# Designing a nanobody against the ribonuclease P protein

The target was the protein component of ribonuclease P from Pseudomonadota.

Target sequence: MPFQSAQRLRHKSEFDRVYREARRCGDAYFAIASCNTGRAFPRLGLSIAGRIVGNAVRRNRIKRLIRESFRQHQHELPPVDIVVNARSGARTADNAAIVRSLEKHWRTVIKQCASS

Starting nanobody, numbered sequentially along the chain: EVQLLESGGGLVQPGGSLRLSCAASGFTILYYYMSWVRQAPGKGPEWVSAIYDFFSSGDYADSVKGRFTISRDNSKNTLYLQMNSLRAEDTAVYYCAKIDAIDDYEKDYRGQGTLVTVSS

A model of the two together, with the target as the first chain:
């Protein structure tokens, strides 16, 4: 199933709610916040600044990798809202490193939801 | 409305210290990318340091690592830059910046800046 617009956080108020209520994890590449919702499916919001990751081309690459990884793992994810912030480590990371980091964080989000 | 007000600049001798402050209003700094950017006379802007949302760990440009520390006081909604072991090349106008990166949208906010002069 492709990444659908209903699974996308787009508005500041949605990001603010996740930040306020979140469980958190992260590494040198990403900071991830997630919070429970009353929905039946996970949603993804991206906060990826070109100034932090280098430029617009790199920003778009990182956003594509995150969305692709989310799409591939969405069946395993709980019905939480997830915001992904990029950190400066993502600036020079190759695709494999980024994907491994995301997969680790998806597992952490799953564990955090199971313990609530 | 987002407002950022930098203060704490001044004239200081090499090896000295200054602490810059950035009072923020219209948003909660805890939740956003906050950074310090500087612009030396006749040069383009240079990123100095950033702090991410919850982790409070700072990132630094190589030129300032070990000498500068970014921090924030969430109760005062204020970002700080502690600058130690100052050098002549640190002379610049220092700007506090907020970066909104929300989905496909990115907007930068910055204050008026505060001048730091490092000179004998």
């Amino acid at each position: 199933m492709p990444f659908q617009s209903a699974q996308r956080l787009r508005h500041k108020s949605e990001f603010d709610r996740v930040y306020r209520e979140a469980r958190r994890c992260g590494d040198a590449y990403f900071a991830i916040a997630s919070c429970n919702t009353g929905r039946a499916f996970p949603r993804l919001g991206l906060s990826i600044a070109g100034r932090i990751v280098g430029n617009a081309v790199r920003r778009n690459r990182i956003k594509r990798l995150i969305r692709e990884s989310f799409r591939q793992h969405q069946h395993e994810l709980p019905p939480v809202d997830i915001v992904v912030n990029a950190r400066s480590g993502a600036r020079t990371a190759d695709n494999a490193a980024i994907v491994r980091s995301l997969e680790k964080h998806w597992r952490t989000v799953i564990k955090q939801c199971a313990s609530s | 409305e987002v407002q950022l007000l930098e203060s704490g600049g001044g004239l200081v001798q090499p090896g000295g210290s200054l602490r810059l402050s950035c009072a923020a209003s219209g948003f909660t700094i805890l939740y956003y990318y906050m950074s310090w950017v500087r612009q030396a006379p006749g040069k383009g802007p240079e990123w100095v340091s950033a702090i991410y949302d919850f982790f409070s760990s700072g990132d630094y440009a190589d030129s300032v690592k070990g000498r500068f520390t970014i921090s924030r006081d969430n109760s005062k909604n204020t970002l700080y830059l502690q600058m130690n072991s100052l050098r002549a090349e640190d002379t610049a106008v220092y700007y506090c910046a907020k970066i909104d990166a929300i989905d496909d949208y990115e907007k930068d906010y910055r204050g008026q800046g505060t001048l730091v002069t490092v000179s004998s």

All structures and effects on binding described here were inferred by computation, and none was measured.

## CDR3 and the neighboring loops

Round 1 made the substitution I102→F in the binder's CDR3, and it was predicted to be harmless. Isoleucine and phenylalanine both lay against target K12 and F15, so the ring fitted without finding a new partner. The starting design remained the parent, the best design so far, on which the next round was built.

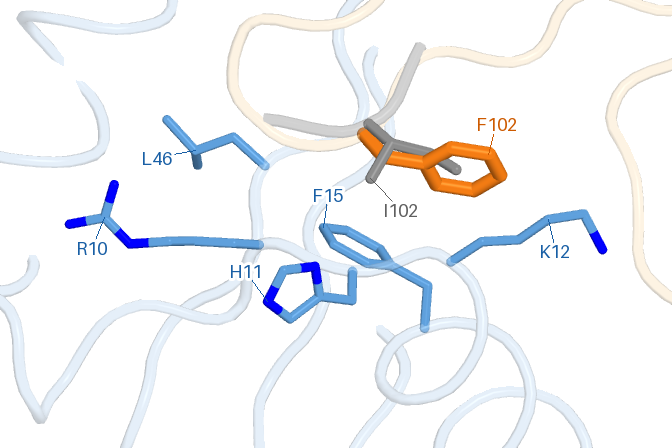
I102→F, with the old side chain in gray, the new one in orange, and target residues including K12 and F15 in blue. In every panel, a dashed line is a polar contact in that particular model; a bond that most other predictions lack is treated as absent in the text.

In round 2, Y33→L in CDR1 and A101→N in CDR3 left the modelled interaction about as strong as the parent's. Leucine still touched target I52 but lacked the tyrosine's hydrogen bonds to the backbone of target S47 and A86. Binder Y52 took up a bond to A86, perhaps compensating, while N101 preserved the alanine's backbone bond to target S47. Like every variant that merely matched its parent, this one was set aside.

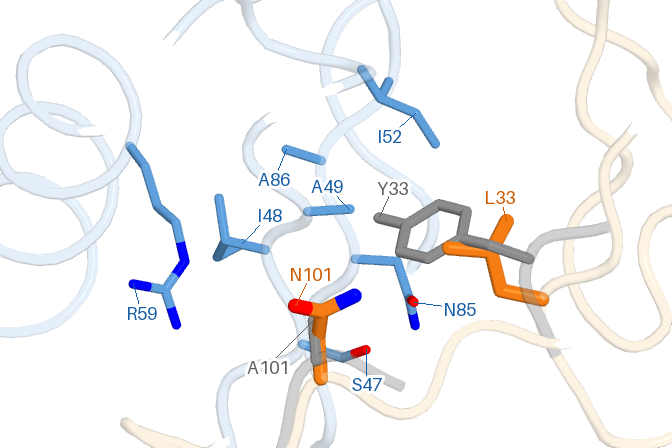
Y33→L and A101→N beside target S47, I48, I52 and A86.

Round 3 paired D53→F in CDR2 with D103→S in CDR3, a combination predicted to be harmless. Serine gave up the aspartate's salt bridges to target R8 and R67 but retained backbone hydrogen bonds to target R59 and K63. The phenylalanine reached target Y19 and A33, so a gain in one loop may have masked a loss in the other.

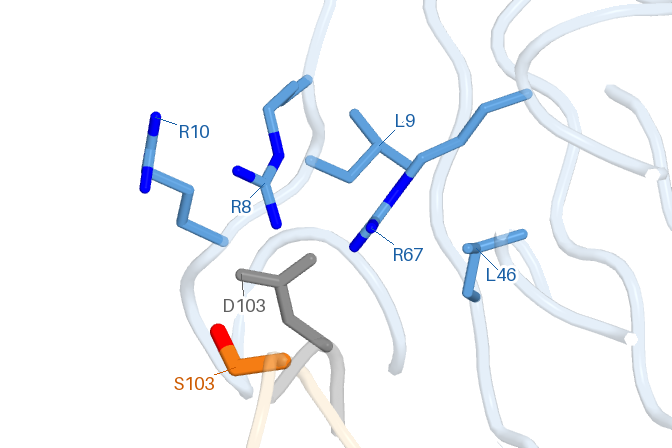
D103→S with target R8, R10, L46 and R67.

The modelled interaction also held steady in round 4, with Y52→L in CDR2 and D103→N. Leucine met target N85 in place of I52 and R87. Asparagine resembles aspartate in shape but is neutral and can donate hydrogen bonds, and it exchanged the salt bridges for bonds to the backbone of target L9 and L46.

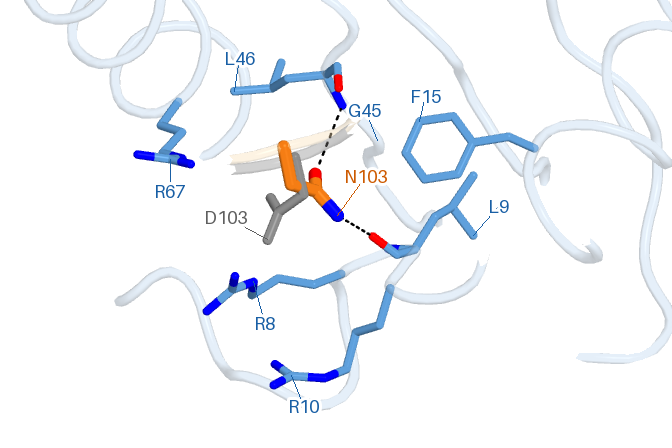
D103→N with target R8, L9, L46 and R67.

A101→F, in round 5, was predicted to be harmful and was dropped. The ring touched target S47, I48 and A49, as alanine had, but the backbone hydrogen bond to S47 disappeared, as did the one from binder D103 to target K63. The extra bulk probably disturbed the seating of CDR3.

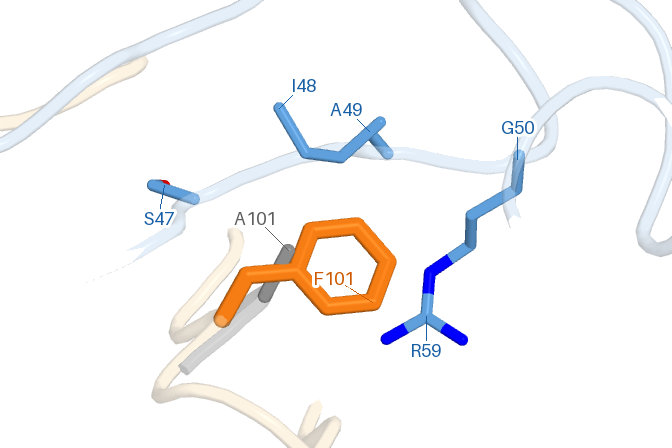
A101→F alongside target S47, I48 and A49.

Round 6 introduced F54→Q and S57→R in CDR2, with no appreciable change in the modelled interaction. The old residues had only grazed target R24 and R87, respectively, and neither replacement found a lasting partner. In this parent, the two positions apparently had little to lose.

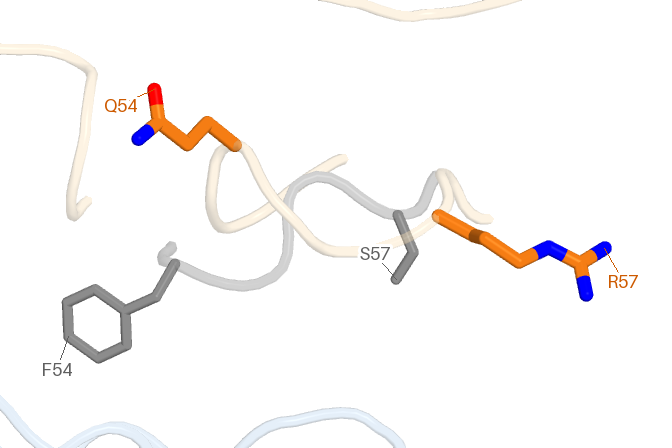
F54→Q and S57→R, with the old binder overlaid on the new pose and no target residue near enough to draw.

With A101→T in round 7, the modelled interaction got weaker. Threonine stayed against target S47 and I48 but lost the contact with A49 and the backbone bond to S47. Since asparagine had been tolerated alongside Y33→L, shape may have mattered here: a ring or a branch close to the backbone seemed harder to accommodate. Alanine was retained.

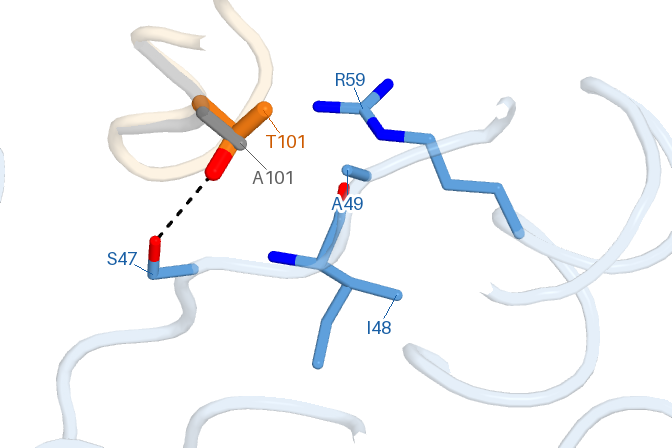
A101→T next to target S47, I48, A49 and R59.

Round 8 combined D103→F and E106→Q in CDR3 and was predicted to be harmful. Phenylalanine rested against target R8 and L46 without the aspartate's salt bridges. Glutamine kept the hydrogen bond to the backbone of target G50 but lost the salt bridge to target R59. Removing two acids from so basic a site was a plausible cause, although their separate costs could not be told apart.

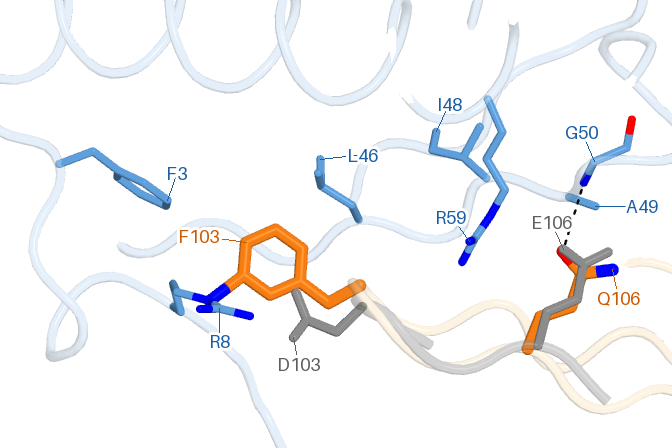
D103→F and E106→Q among target R8, L46, G50 and R59.

In round 9, Y33→V was predicted to be harmless. The short valine only brushed target I52 and N85 and could not reproduce the tyrosine's hydrogen bonds. Binder Y52 and D59 gained bonds to the backbone of target A86 and S88, respectively, suggesting again that CDR2 could make up for a smaller residue at position 33.

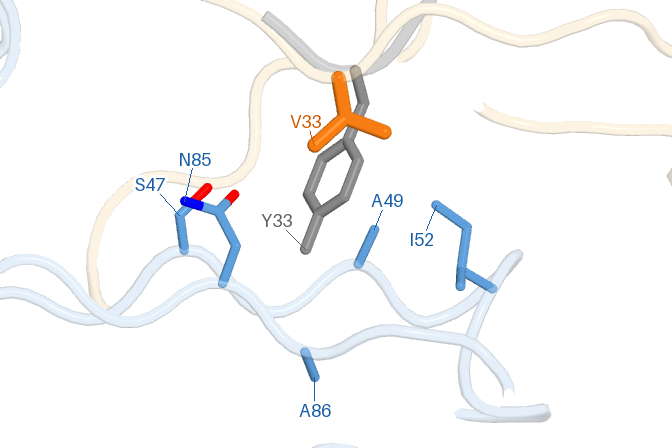
Y33→V near target S47, I52, N85 and A86.

Round 10 tested I102→Y, and the modelled interaction got stronger. Tyrosine kept the contacts with target K12 and F15 and extended to H11. Phenylalanine had brought no gain at this position, so the reach or polarity of the hydroxyl probably mattered more than the ring alone. This variant became the parent.

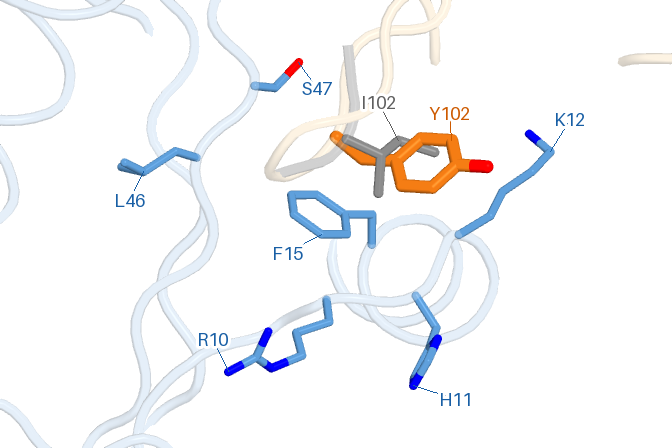
I102→Y with target R10, H11, K12 and F15.

## The two ends of CDR3

D108→E, in round 11, made little difference to the modelled interaction. Both acids lay against target R51 and formed a salt bridge with it. The flexible arginine could apparently accept a partner of either length, and the parent kept D108.

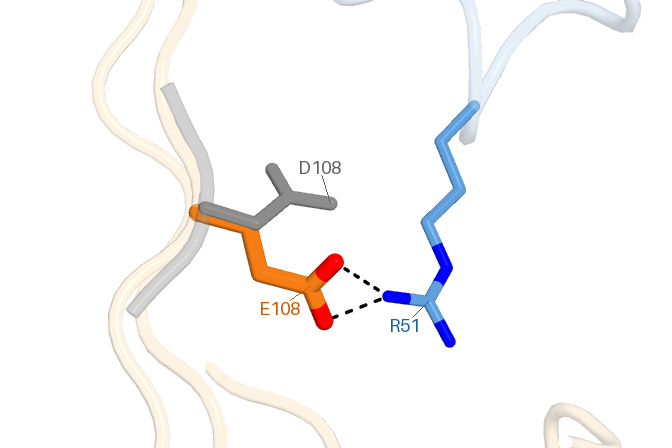
D108→E opposite target R51.

Round 12 joined K98→W to D108→E, and the pair was predicted to be helpful. Binder K98 had placed a positive charge close to target K12, whereas the neutral tryptophan made only a glancing contact there. E108 maintained the salt bridge to target R51. Because D108→E alone had changed little, the gain pointed to position 98, more likely through relief of repulsion than through new packing. Both substitutions were carried forward.

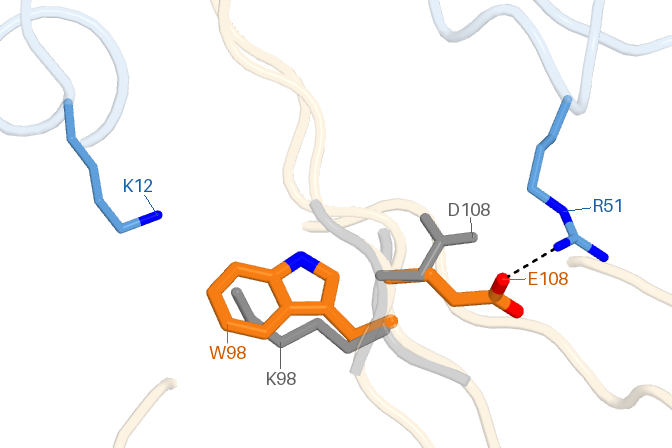
K98→W and D108→E with target K12 and R51.

## The CDR2 surface and the center of CDR3

In round 13, S57→F in CDR2 weakened the modelled interaction and was not kept. Serine and phenylalanine each made only marginal contact with target R87, and nothing changed elsewhere. The contacts did not explain the result.

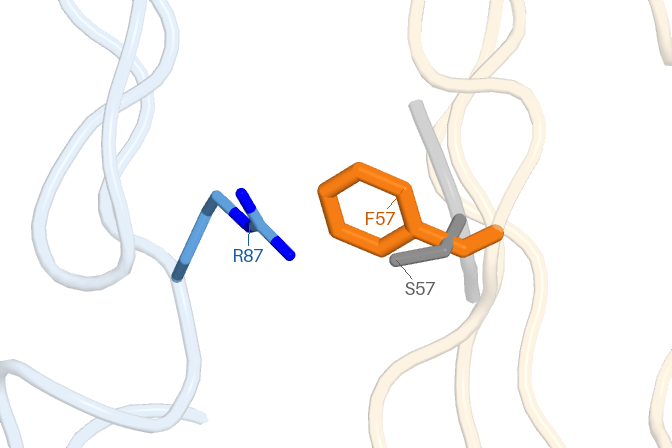
S57→F beside target R87.

Round 14 made the nearby substitution D53→P, which was predicted to be harmful. The aspartate had scarcely reached target R24, while proline settled against target N85. Target Y19 lost its contact with binder Y32 and gained one with binder F54. Proline restricts the backbone and may have shifted the loop in a way that did not suit this parent, which stayed unchanged.

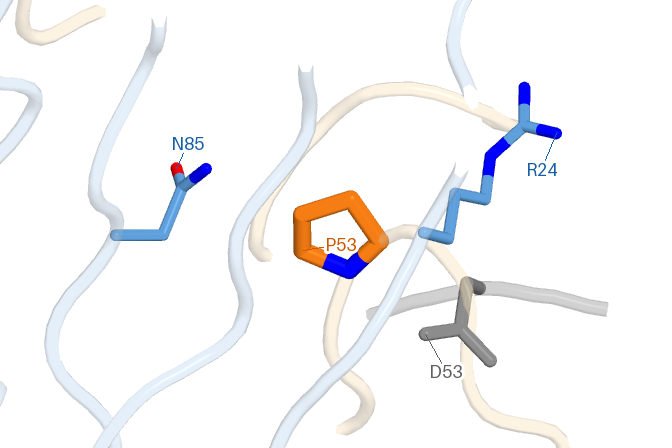
D53→P with target R24 and N85.

Y52→Q and W98→Y, made together in round 15, were predicted to be harmless. Glutamine traded the ring's contacts with target A31 and R87 for hydrogen bonds to target S88, and R87 switched its salt bridge from binder D59 to D53. Y98 formed a hydrogen bond to target K12, consistent with position 98 needing an uncharged residue more than tryptophan in particular. Neither substitution was adopted.

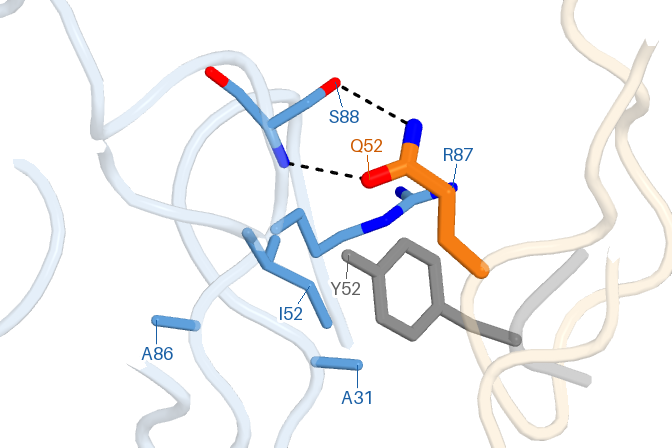
Y52→Q near target A31, R87 and S88.

Round 16 introduced D100→G in CDR3, and the modelled interaction became weaker. The aspartate had formed a salt bridge with target K12, whereas glycine made no persistent contact. Loss of that charge pair was the simplest explanation, though glycine may also have loosened the loop. D100 stayed.

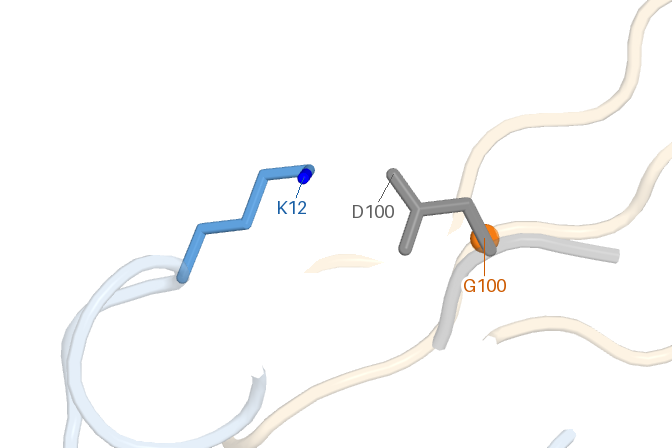
D100→G opposite target K12.

Round 17 brought D53→P and S57→F together, and the combination was predicted to be helpful. Where the old residues had hardly engaged the target, proline now lay against target Y19 and phenylalanine against target A31 and R87. CDR1 also rearranged: binder Y31 and Y32 left target Y19 and engaged K12.

Each substitution had been harmful alone in the same modelled parent, so the benefit depended on having both. One reading is that proline set a loop shape in which the phenylalanine could lie on the target surface. The double variant became the parent.

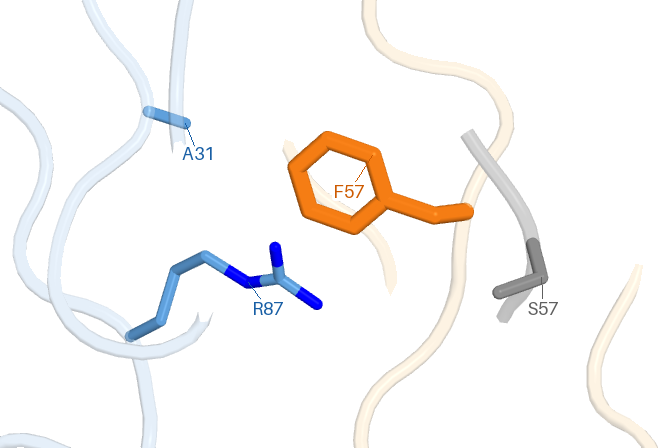
S57→F with target A31 and R87.

In round 18, P53→I with D103→N made the modelled interaction far weaker. Isoleucine kept the contact with target Y19 and added N85, while CDR1 partly reverted to its earlier contacts. Asparagine bonded to the backbone of target L9 and L46 but lost the salt bridge to target R8 and the backbone bond to R59. D103→N had been tolerated in round 4, and F57 had fared poorly without proline, which cast suspicion on P53→I. The backgrounds differed, however, so neither substitution could be assigned the loss. Both were discarded.

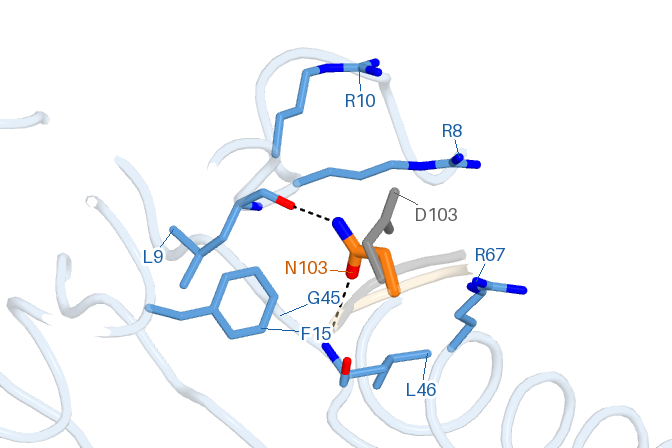
D103→N among target R8, L9, F15 and L46.

Round 19 paired F55→W in CDR2 with D103→Y and was predicted to be harmful. Tryptophan touched the same target residues as phenylalanine: R24, A31 and I32. Tyrosine spread across target R8, L9, F15, G45 and L46, but the salt bridge to R8 was lost, along with that between binder D100 and target K12. Broader packing may have been a poor exchange for charge pairing, although a cost from the tryptophan could not be excluded. The parent was retained.

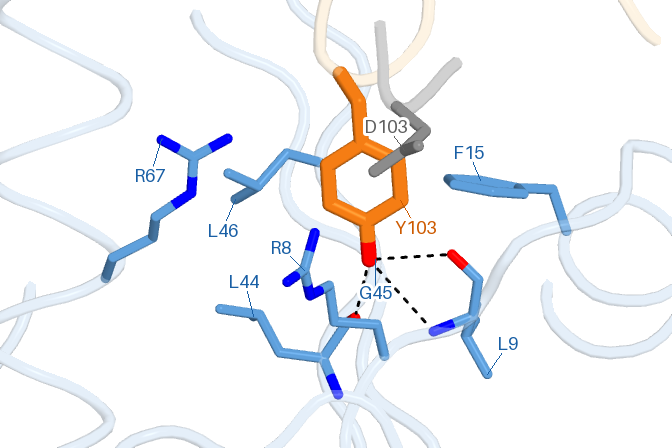
D103→Y with target R8, L9, F15, G45 and L46.

## The interface as a whole

The best design came from round 17 and carried D53→P, S57→F, K98→W, I102→Y and D108→E. Its modelled interaction was far stronger than that of the starting nanobody, and its interface was predicted with confidence.

Final sequence: EVQLLESGGGLVQPGGSLRLSCAASGFTILYYYMSWVRQAPGKGPEWVSAIYPFFSFGDYADSVKGRFTISRDNSKNTLYLQMNSLRAEDTAVYYCAWIDAYDDYEKEYRGQGTLVTVSS

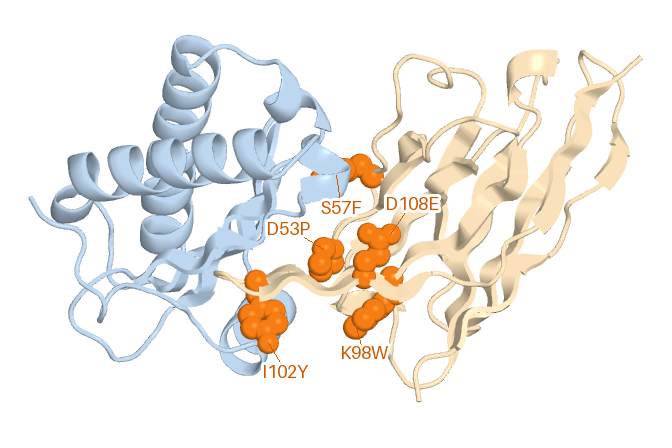
The final complex, with the target in pale blue, the binder in pale orange and the side chains that differ from the start as orange spheres.

The predictions favored an acidic CDR3 against this basic target. Binder D100 paired with target K12, D103 with R8, D104 with R8 and K63, E106 with R59, and either acid at 108 with R51. Of these charges, only that of D100 was removed in isolation, and the modelled interaction weakened. Within the same loop, the preferred residues were a small alanine at 101, tyrosine at 102 against target H11, K12 and F15, and an uncharged aromatic at 98.

In CDR2, the predictions favored proline at 53 together with phenylalanine at 57, covering target Y19, A31 and R87. Binder positions 33 and 52 were more forgiving and accepted smaller side chains in the backgrounds tested.

The features to avoid, on these predictions, were a positive charge at binder position 98, glycine at 100, a ring or β-branched side chain at 101, and either half of the P53 and F57 pair without the other. Position 103 tolerated small polar residues in some combinations, but both variants with an aromatic there were predicted to bind more weakly, leaving aspartate as the best-supported choice.